The starting design is an antibody Fv set against the HTH HARE-type domain of the probable DNA-directed RNA polymerase subunit delta from Macrococcus caseolyticus. Its heavy chain (HC) makes most of the contact, with the light chain (LC) at the edge.

Target: NSFIDLAYMALSEKGKEVNLYELIDEFKAIGNYSDEEVETRVVQFYTDLNTDGRFLSTGEYMWGLRDW

Starting design: VH: QVQLVESGGGVVRPGRSLRLSCAASGFTFSEYWMNWVRQAPGKGLEWVAYIDPQSYNIYYRDSVKGRFTISRDDSKNTLYLQMNSLRTEDTAVYYCAREALIVGPGLKISTALDVWGLGTTVTVSS VL: DIVMTQSPLSLSVTPGEPASISCRSSQSLLDYYGANLLDWYLQKPGHSPQLLIYLASERFSGVPDRFSGSGSGTEYTLKISRVEAEDVGVYYCMQTFKEPYTFGQGTKLEIK

Modelled complex:
């Protein structure tokens, strides 16, 4: 249920790199989060993306899975 | 308390190498994208390169690509710039800078260089 | 590469008077999601640069409210409503829309 676990599931399902905004849009839809709730969590989510070994940045706010 | 301190600058002849270091303290270095920015004497700022926390996403300005290598050692909280085949046009003060995610109204997102080091001077002259 | 053009390159301002600096980009810095990916930095004499404005119009922490940014697309402006002695230095705009990241040439602000 955390944003980082939702991101892993979303990327696994899509099978391709995804823009950070698209990941956030999926979280808002799945969890019914307001923009305000997302604003308080997005910096930590970004930190998690950058430190979790399952993910790699491909530049310009694009994210994918290391195993690809 | 957040601080970046560069070192390793000096005076060298063209064609030689230098390795710059940037020591980070007061924050969790391993969480941040890091950048090098340089400034030639009397001139403006020029972005050089960045590196992400996992050293996977690395980008260089064209004029240094193939000659400079950005790297990091998170266990030492240190960013590096290995500068080979130095040219007179590489003469500059070199700054390291921390890149942070910035969020604005309407959930607009960008990054910015929110912490800068003190700079280290590199002079390449014959 | 995205070319960033500032004007003026130098200005001299009487203390207490306003100042305005423009920055133009060779292509739009507005991303698909409506963010203007332009930042403003100040380099005071003898110091390293410091962040002033991000997302074209948002003040960074600790920046006085006499600084304001505006603009969209290819044209951006930094304004200082009442210039103070501590505002002396060189102002740079910078885009982070596309690598390589690029700065404007800088605008030197001096006090008369």

Every structure here, and every gain, loss or tie, is a computational estimate rather than a measurement. Numbering is sequential along each chain, and binder residues are marked HC or LC.

In CDR-H1, HC W33 hydrogen-bonds to target Y46 and N50. CDR-H2 follows a target strand, with HC Q54, Y56 and N57 meeting target F55, L56 and S57. CDR-H3 lays HC L101, V103, L107 and I109 across the target's helices, while LC Y33 rests on target N19 and Y21. Each step modifies the best design so far, called the reference, and is compared with it.

## Step 1: HC D52S

HC D52S ranks far lower than the starting design. The aspartate only grazes target S57, and serine makes no lasting contact. Nearby, HC Q54 loses its hydrogen bond to the target F55 backbone and HC W33 leaves target S57, so the aspartate may help shape CDR-H2.

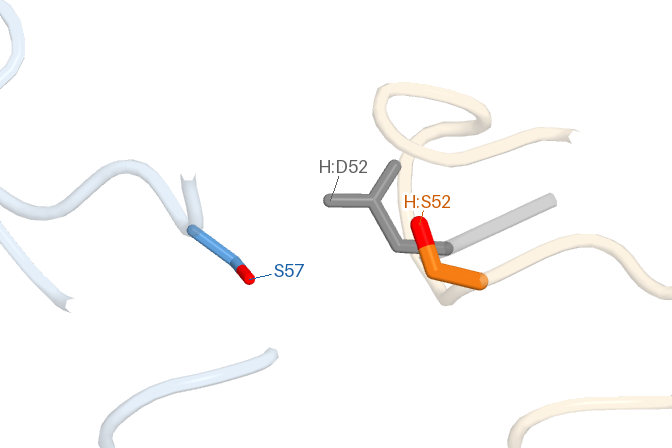
HC D52S beside target S57, with the old side chain gray, the new one orange and the target blue. Dashes in these pictures mark polar contacts in a single prediction; some don't hold up in repeat predictions, and the text doesn't count them.

## Step 2: HC N57V and L101F

Together, HC N57V and L101F rank far lower. Valine trades a hydrogen bond to target S57 for added contact with T58. Phenylalanine keeps leucine's contacts with target V42, V43 and Y46 and adds L20, but the HC T111 backbone loses its bond to target Y61. The ring may displace CDR-H3, though this pair cannot assign blame.

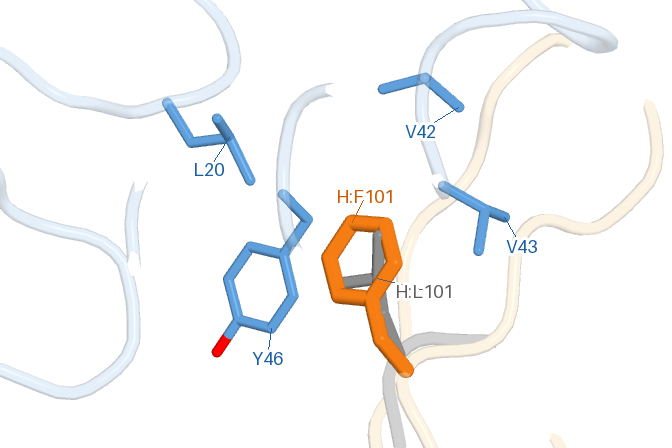
HC L101F with target L20, V42, V43 and Y46.

## Step 3: HC D52H and N57S

With HC D52H and N57S, the design ranks far lower. Histidine hydrogen-bonds to target N50 and lies against S57 and W63, while serine gives up asparagine's bond to target S57. As in step 1, HC Q54 lets go of the target backbone, suggesting that new contacts do not repay a disturbed loop.

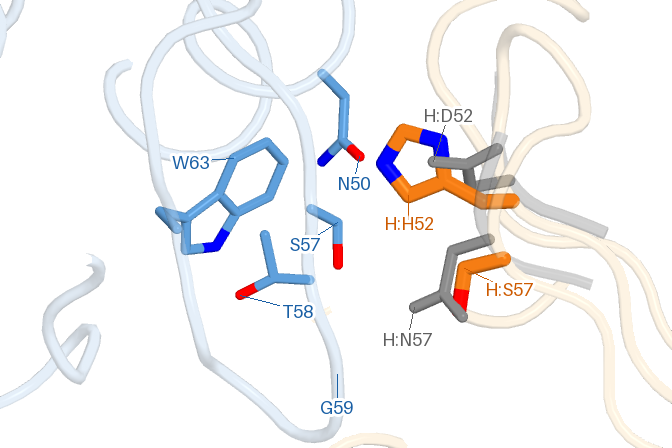
HC D52H and N57S with target N50, S57 and W63.

## Step 4: HC Y56R and L101F

Pairing HC Y56R with L101F ranks far lower. Arginine retains tyrosine's contact with target L56 but brings a positive charge near target R66, probably a repulsive arrangement. Phenylalanine again reaches target L20, and the bond from HC T111 to target Y61 again disappears. Either change could be responsible.

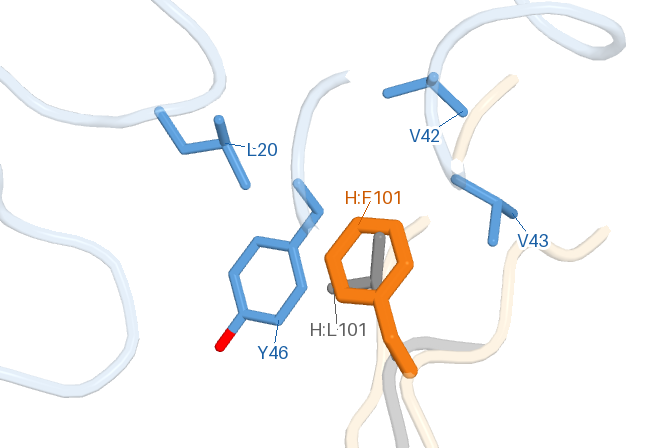
HC L101F among target L20, V42, V43 and Y46.

## Step 5: HC P53N

HC P53N ranks far lower, leaving the starting design as the reference. Asparagine keeps proline's contact with target N50 and adds a bond to its backbone, yet HC W33, L101 and T111 all lose contacts. Proline's rigidity may be worth more to this loop than the extra hydrogen bond.

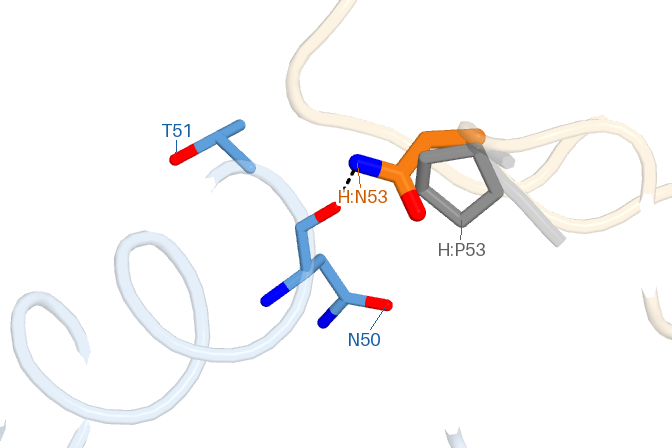
HC P53N beside target N50 and T51.

## Step 6: HC Q54K and N57V

The combination of HC Q54K and N57V ranks higher and becomes the reference. Where glutamine bonds to target R66 and the F55 backbone, lysine bonds to the backbone of target L49, D52 and F55 and leans on N50 and T51. Carbonyl oxygens exposed at the end of a helix are natural partners for its positive amine. Valine lies against target S57 and T58, as in step 2. Lysine is a plausible source of the gain, but this step does not separate the two.

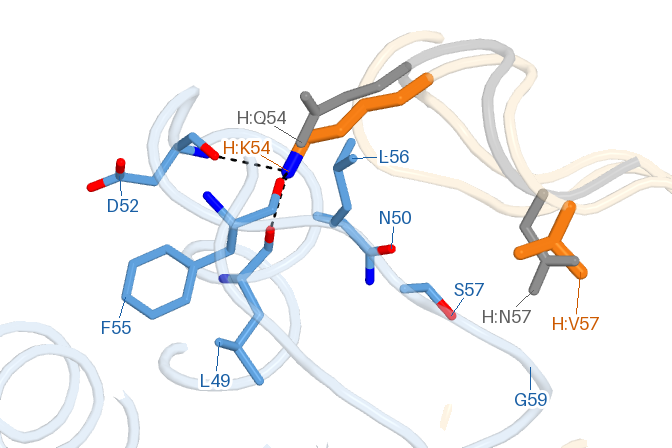
HC Q54K and N57V with target L49, N50, D52, F55 and S57.

## Step 7: HC Y56D and L101F

HC Y56D with L101F ranks lower than the new reference. Aspartate stays on target L56 and forms a salt bridge with R66, while phenylalanine adds target V42. HC T111, however, loses both its bond and its packing with target Y61. A shift in CDR-H3 may outweigh the favorable charge pairing.

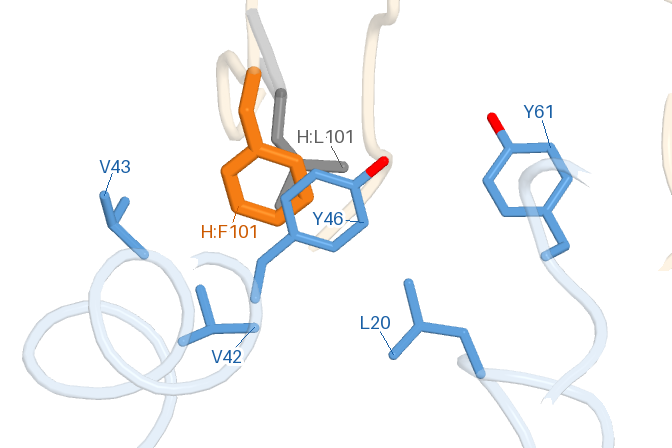
HC L101F with target L20, V42, V43, Y46 and Y61.

## Step 8: LC Y33L

The design carrying LC Y33L ranks lower. Tyrosine spans target N19 and Y21, whereas leucine reaches only Y21. A broad, flat ring probably covers the start of this helix better, although contacts also shift elsewhere, with HC K54 slipping off target N50 and T51.

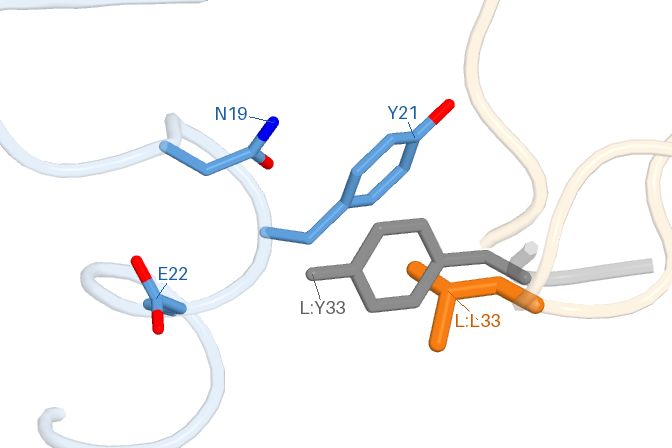
LC Y33L beside target N19, Y21 and E22.

## Step 9: HC I109F

HC I109F ranks higher and is carried forward. Phenylalanine preserves isoleucine's packing against target L20 and Y21 and the backbone bond to Y21, then extends to target I24 and V42. Its backbone also bonds to target Y61, and HC L101 now reaches target L20. The ring appears to fill a hydrophobic patch between the helices that isoleucine only partly covers.

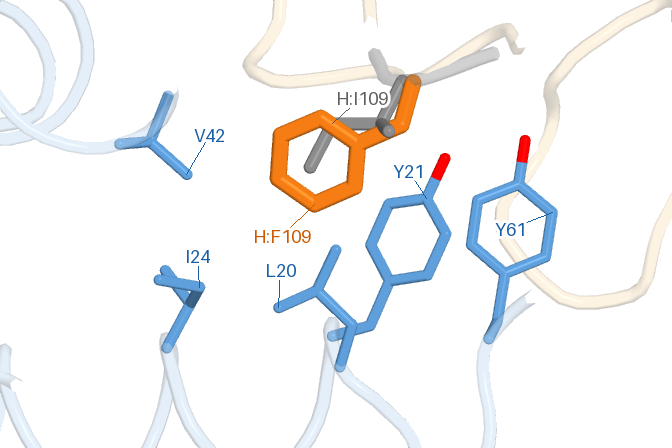
HC I109F with target L20, Y21, I24, V42 and Y61.

## Step 10: HC Y56D and L101F again

On this reference, HC Y56D and L101F rank about the same and are not kept. Aspartate again pairs with target R66, and phenylalanine adds target V42, V43 and Y61 to leucine's L20 and Y46. This time HC T111 loses nothing, which may explain the milder result. The cost of a change evidently depends on its neighbors.

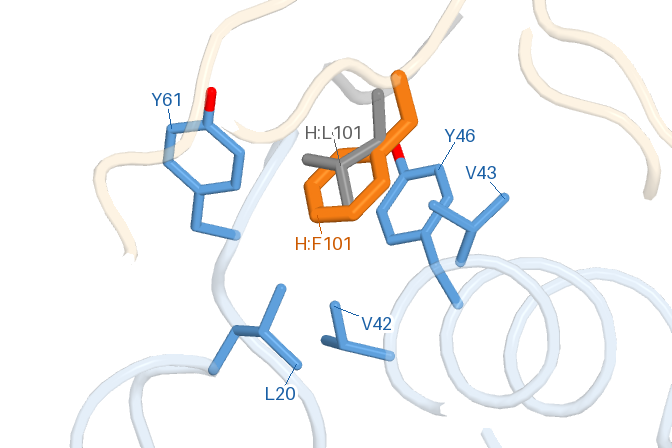
HC L101F amid target L20, V42, V43, Y46 and Y61.

## Step 11: HC S30K

HC S30K leaves the ranking essentially unchanged, and the reference stands. Serine just brushes target T51, and lysine does little more at target N50 and T51. The position seems too peripheral for either side chain to matter.

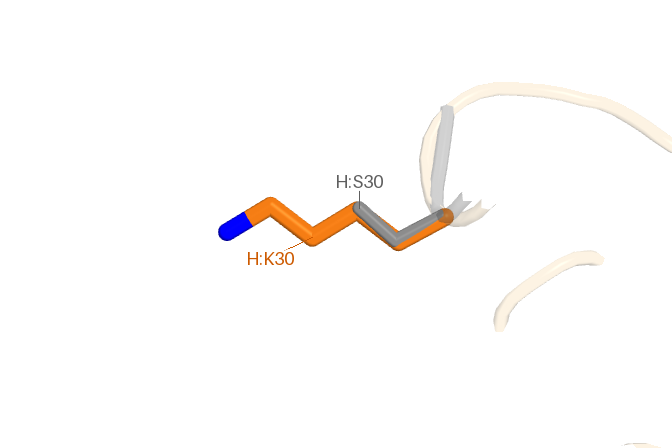
HC S30K, with no target residue near enough to draw.

## Step 12: HC W33G and K108D

Combining HC W33G with K108D ranks far lower. In the reference, tryptophan bonds to target N50 and covers S57 and E60, while lysine only skims target Y21. The variant cannot be placed reliably on the target, so its contacts are unknown. Losing the large indole is the likelier cause, but the charge reversal may contribute.

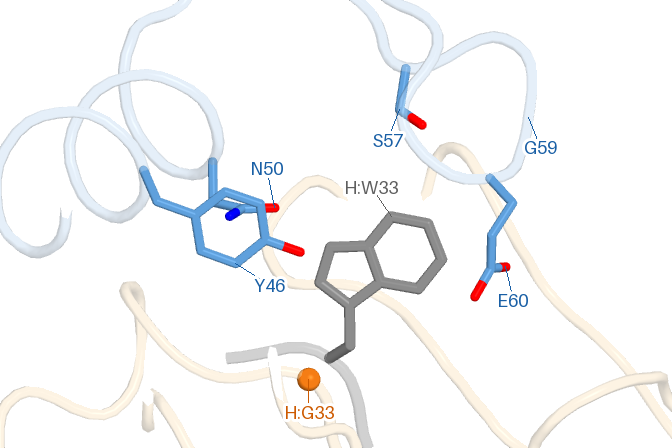
HC W33G with target Y46, N50, S57 and E60.

## Step 13: LC Y32E

LC Y32E ranks slightly higher and joins the reference. Neither tyrosine nor glutamate holds a steady contact with the target, so the contacts do not explain this small gain.

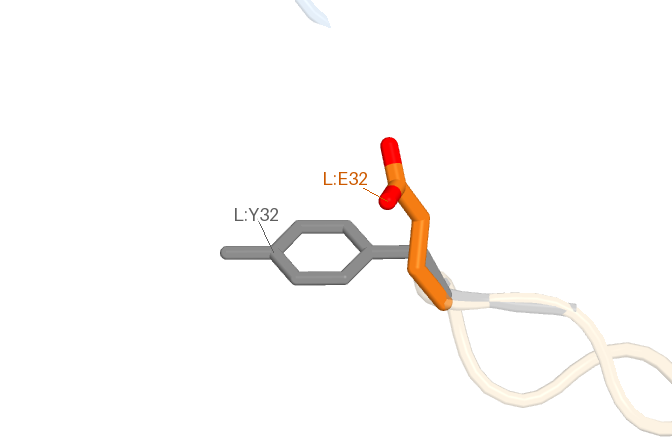
LC Y32E, with no target residue close enough to show.

## Step 14: HC L101Y

On its own, HC L101Y ranks far lower. Tyrosine adds target V42 and V43 to leucine's L20 and Y46, but HC F109 comes off target L20 and HC T111 stops packing against target Y61. The larger ring may crowd its neighbors, and its hydroxyl may be costly in such nonpolar surroundings.

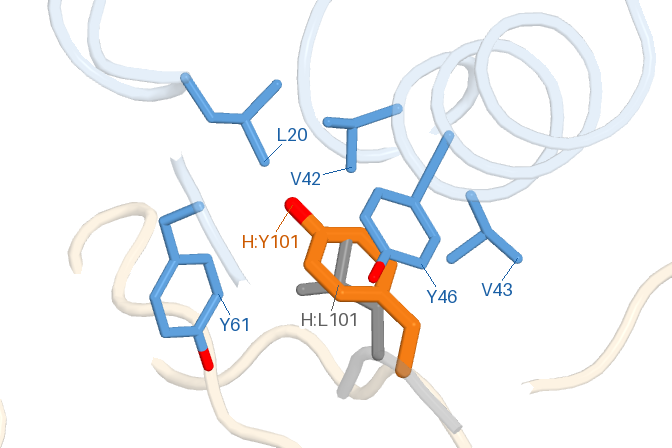
HC L101Y with target L20, V42, V43, Y46 and Y61.

## Step 15: HC K54M

With HC K54M, the design ranks far lower. Methionine has a similar reach but no amine, so the bonds to the backbone of target L49, D52 and F55 vanish, leaving only glancing contact. This single change supports the inference that lysine's charged tip matters in step 6.

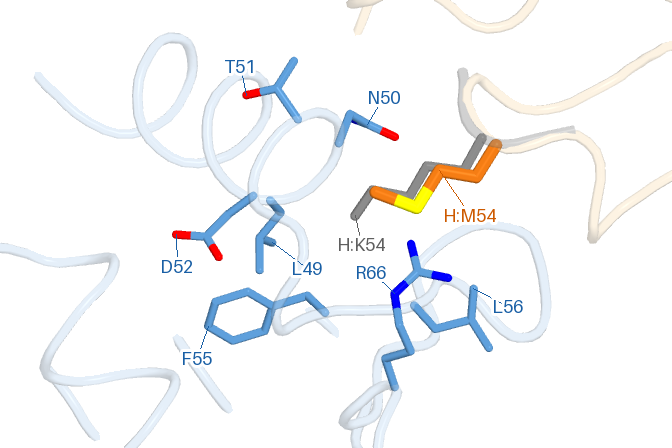
HC K54M with target L49, T51, D52, F55 and R66.

## Step 16: HC Y50K

HC Y50K ranks lower. Tyrosine rests against target E60, and lysine, despite its complementary charge, finds no stable partner. HC W33 also leaves target E60, and HC V57 leaves target S57 and T58. The ring probably helps support these neighbors against the strand.

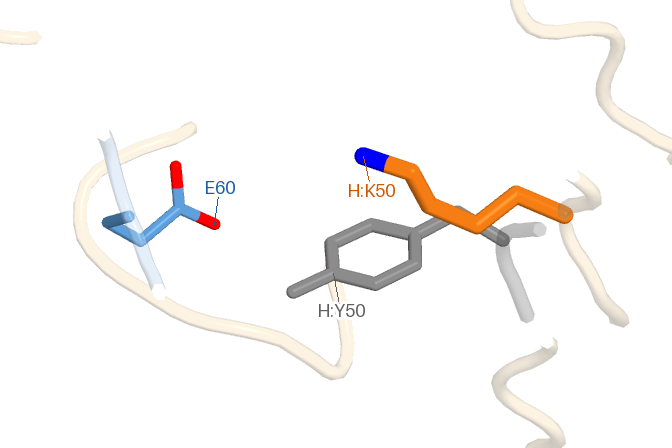
HC Y50K beside target E60.

## Step 17: HC S110A

HC S110A ranks about level with the reference and is not adopted. Serine and alanine both make only faint contact with target Y61, suggesting that the hydroxyl contributes little.

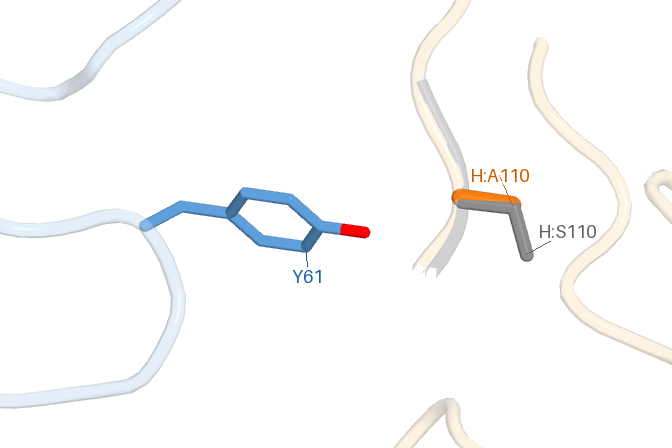
HC S110A beside target Y61.

## The best design and what the target favors

The best design carries HC Q54K, N57V and I109F with LC Y32E. It ranks far higher than the start, and its interface is predicted with confidence.

Final design: VH: QVQLVESGGGVVRPGRSLRLSCAASGFTFSEYWMNWVRQAPGKGLEWVAYIDPKSYVIYYRDSVKGRFTISRDDSKNTLYLQMNSLRTEDTAVYYCAREALIVGPGLKFSTALDVWGLGTTVTVSS VL: DIVMTQSPLSLSVTPGEPASISCRSSQSLLDEYGANLLDWYLQKPGHSPQLLIYLASERFSGVPDRFSGSGSGTEYTLKISRVEAEDVGVYYCMQTFKEPYTFGQGTKLEIK

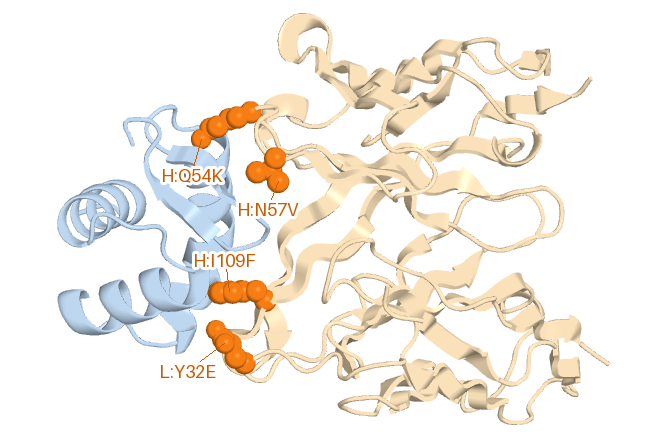
The final complex, with the target pale blue, the binder pale orange and the changed side chains as orange spheres.

The predictions favor two anchors: a lysine at HC 54 that meets the backbone carbonyls of target L49, D52 and F55, and a phenylalanine at HC 109 that covers target L20, Y21, I24 and V42. Leucine suits HC 101, and tyrosines suit HC 50 and LC 33. Valine at HC 57 and tryptophan at HC 33 line the target strand, though neither is tested alone. HC D52 and P53 seem worth keeping for loop shape, and glutamate at LC 32 brings a slight, unexplained benefit.

The predictions argue against removing the amine at HC 54, stripping aromatic rings from the interface and, more tentatively, putting arginine at HC 56 beside target R66. They also discourage enlarging HC 101, where tyrosine ranks far lower and no pairing with phenylalanine ranks higher. Added contacts appear to improve predicted binding only when the surrounding loops keep their own hold on the target.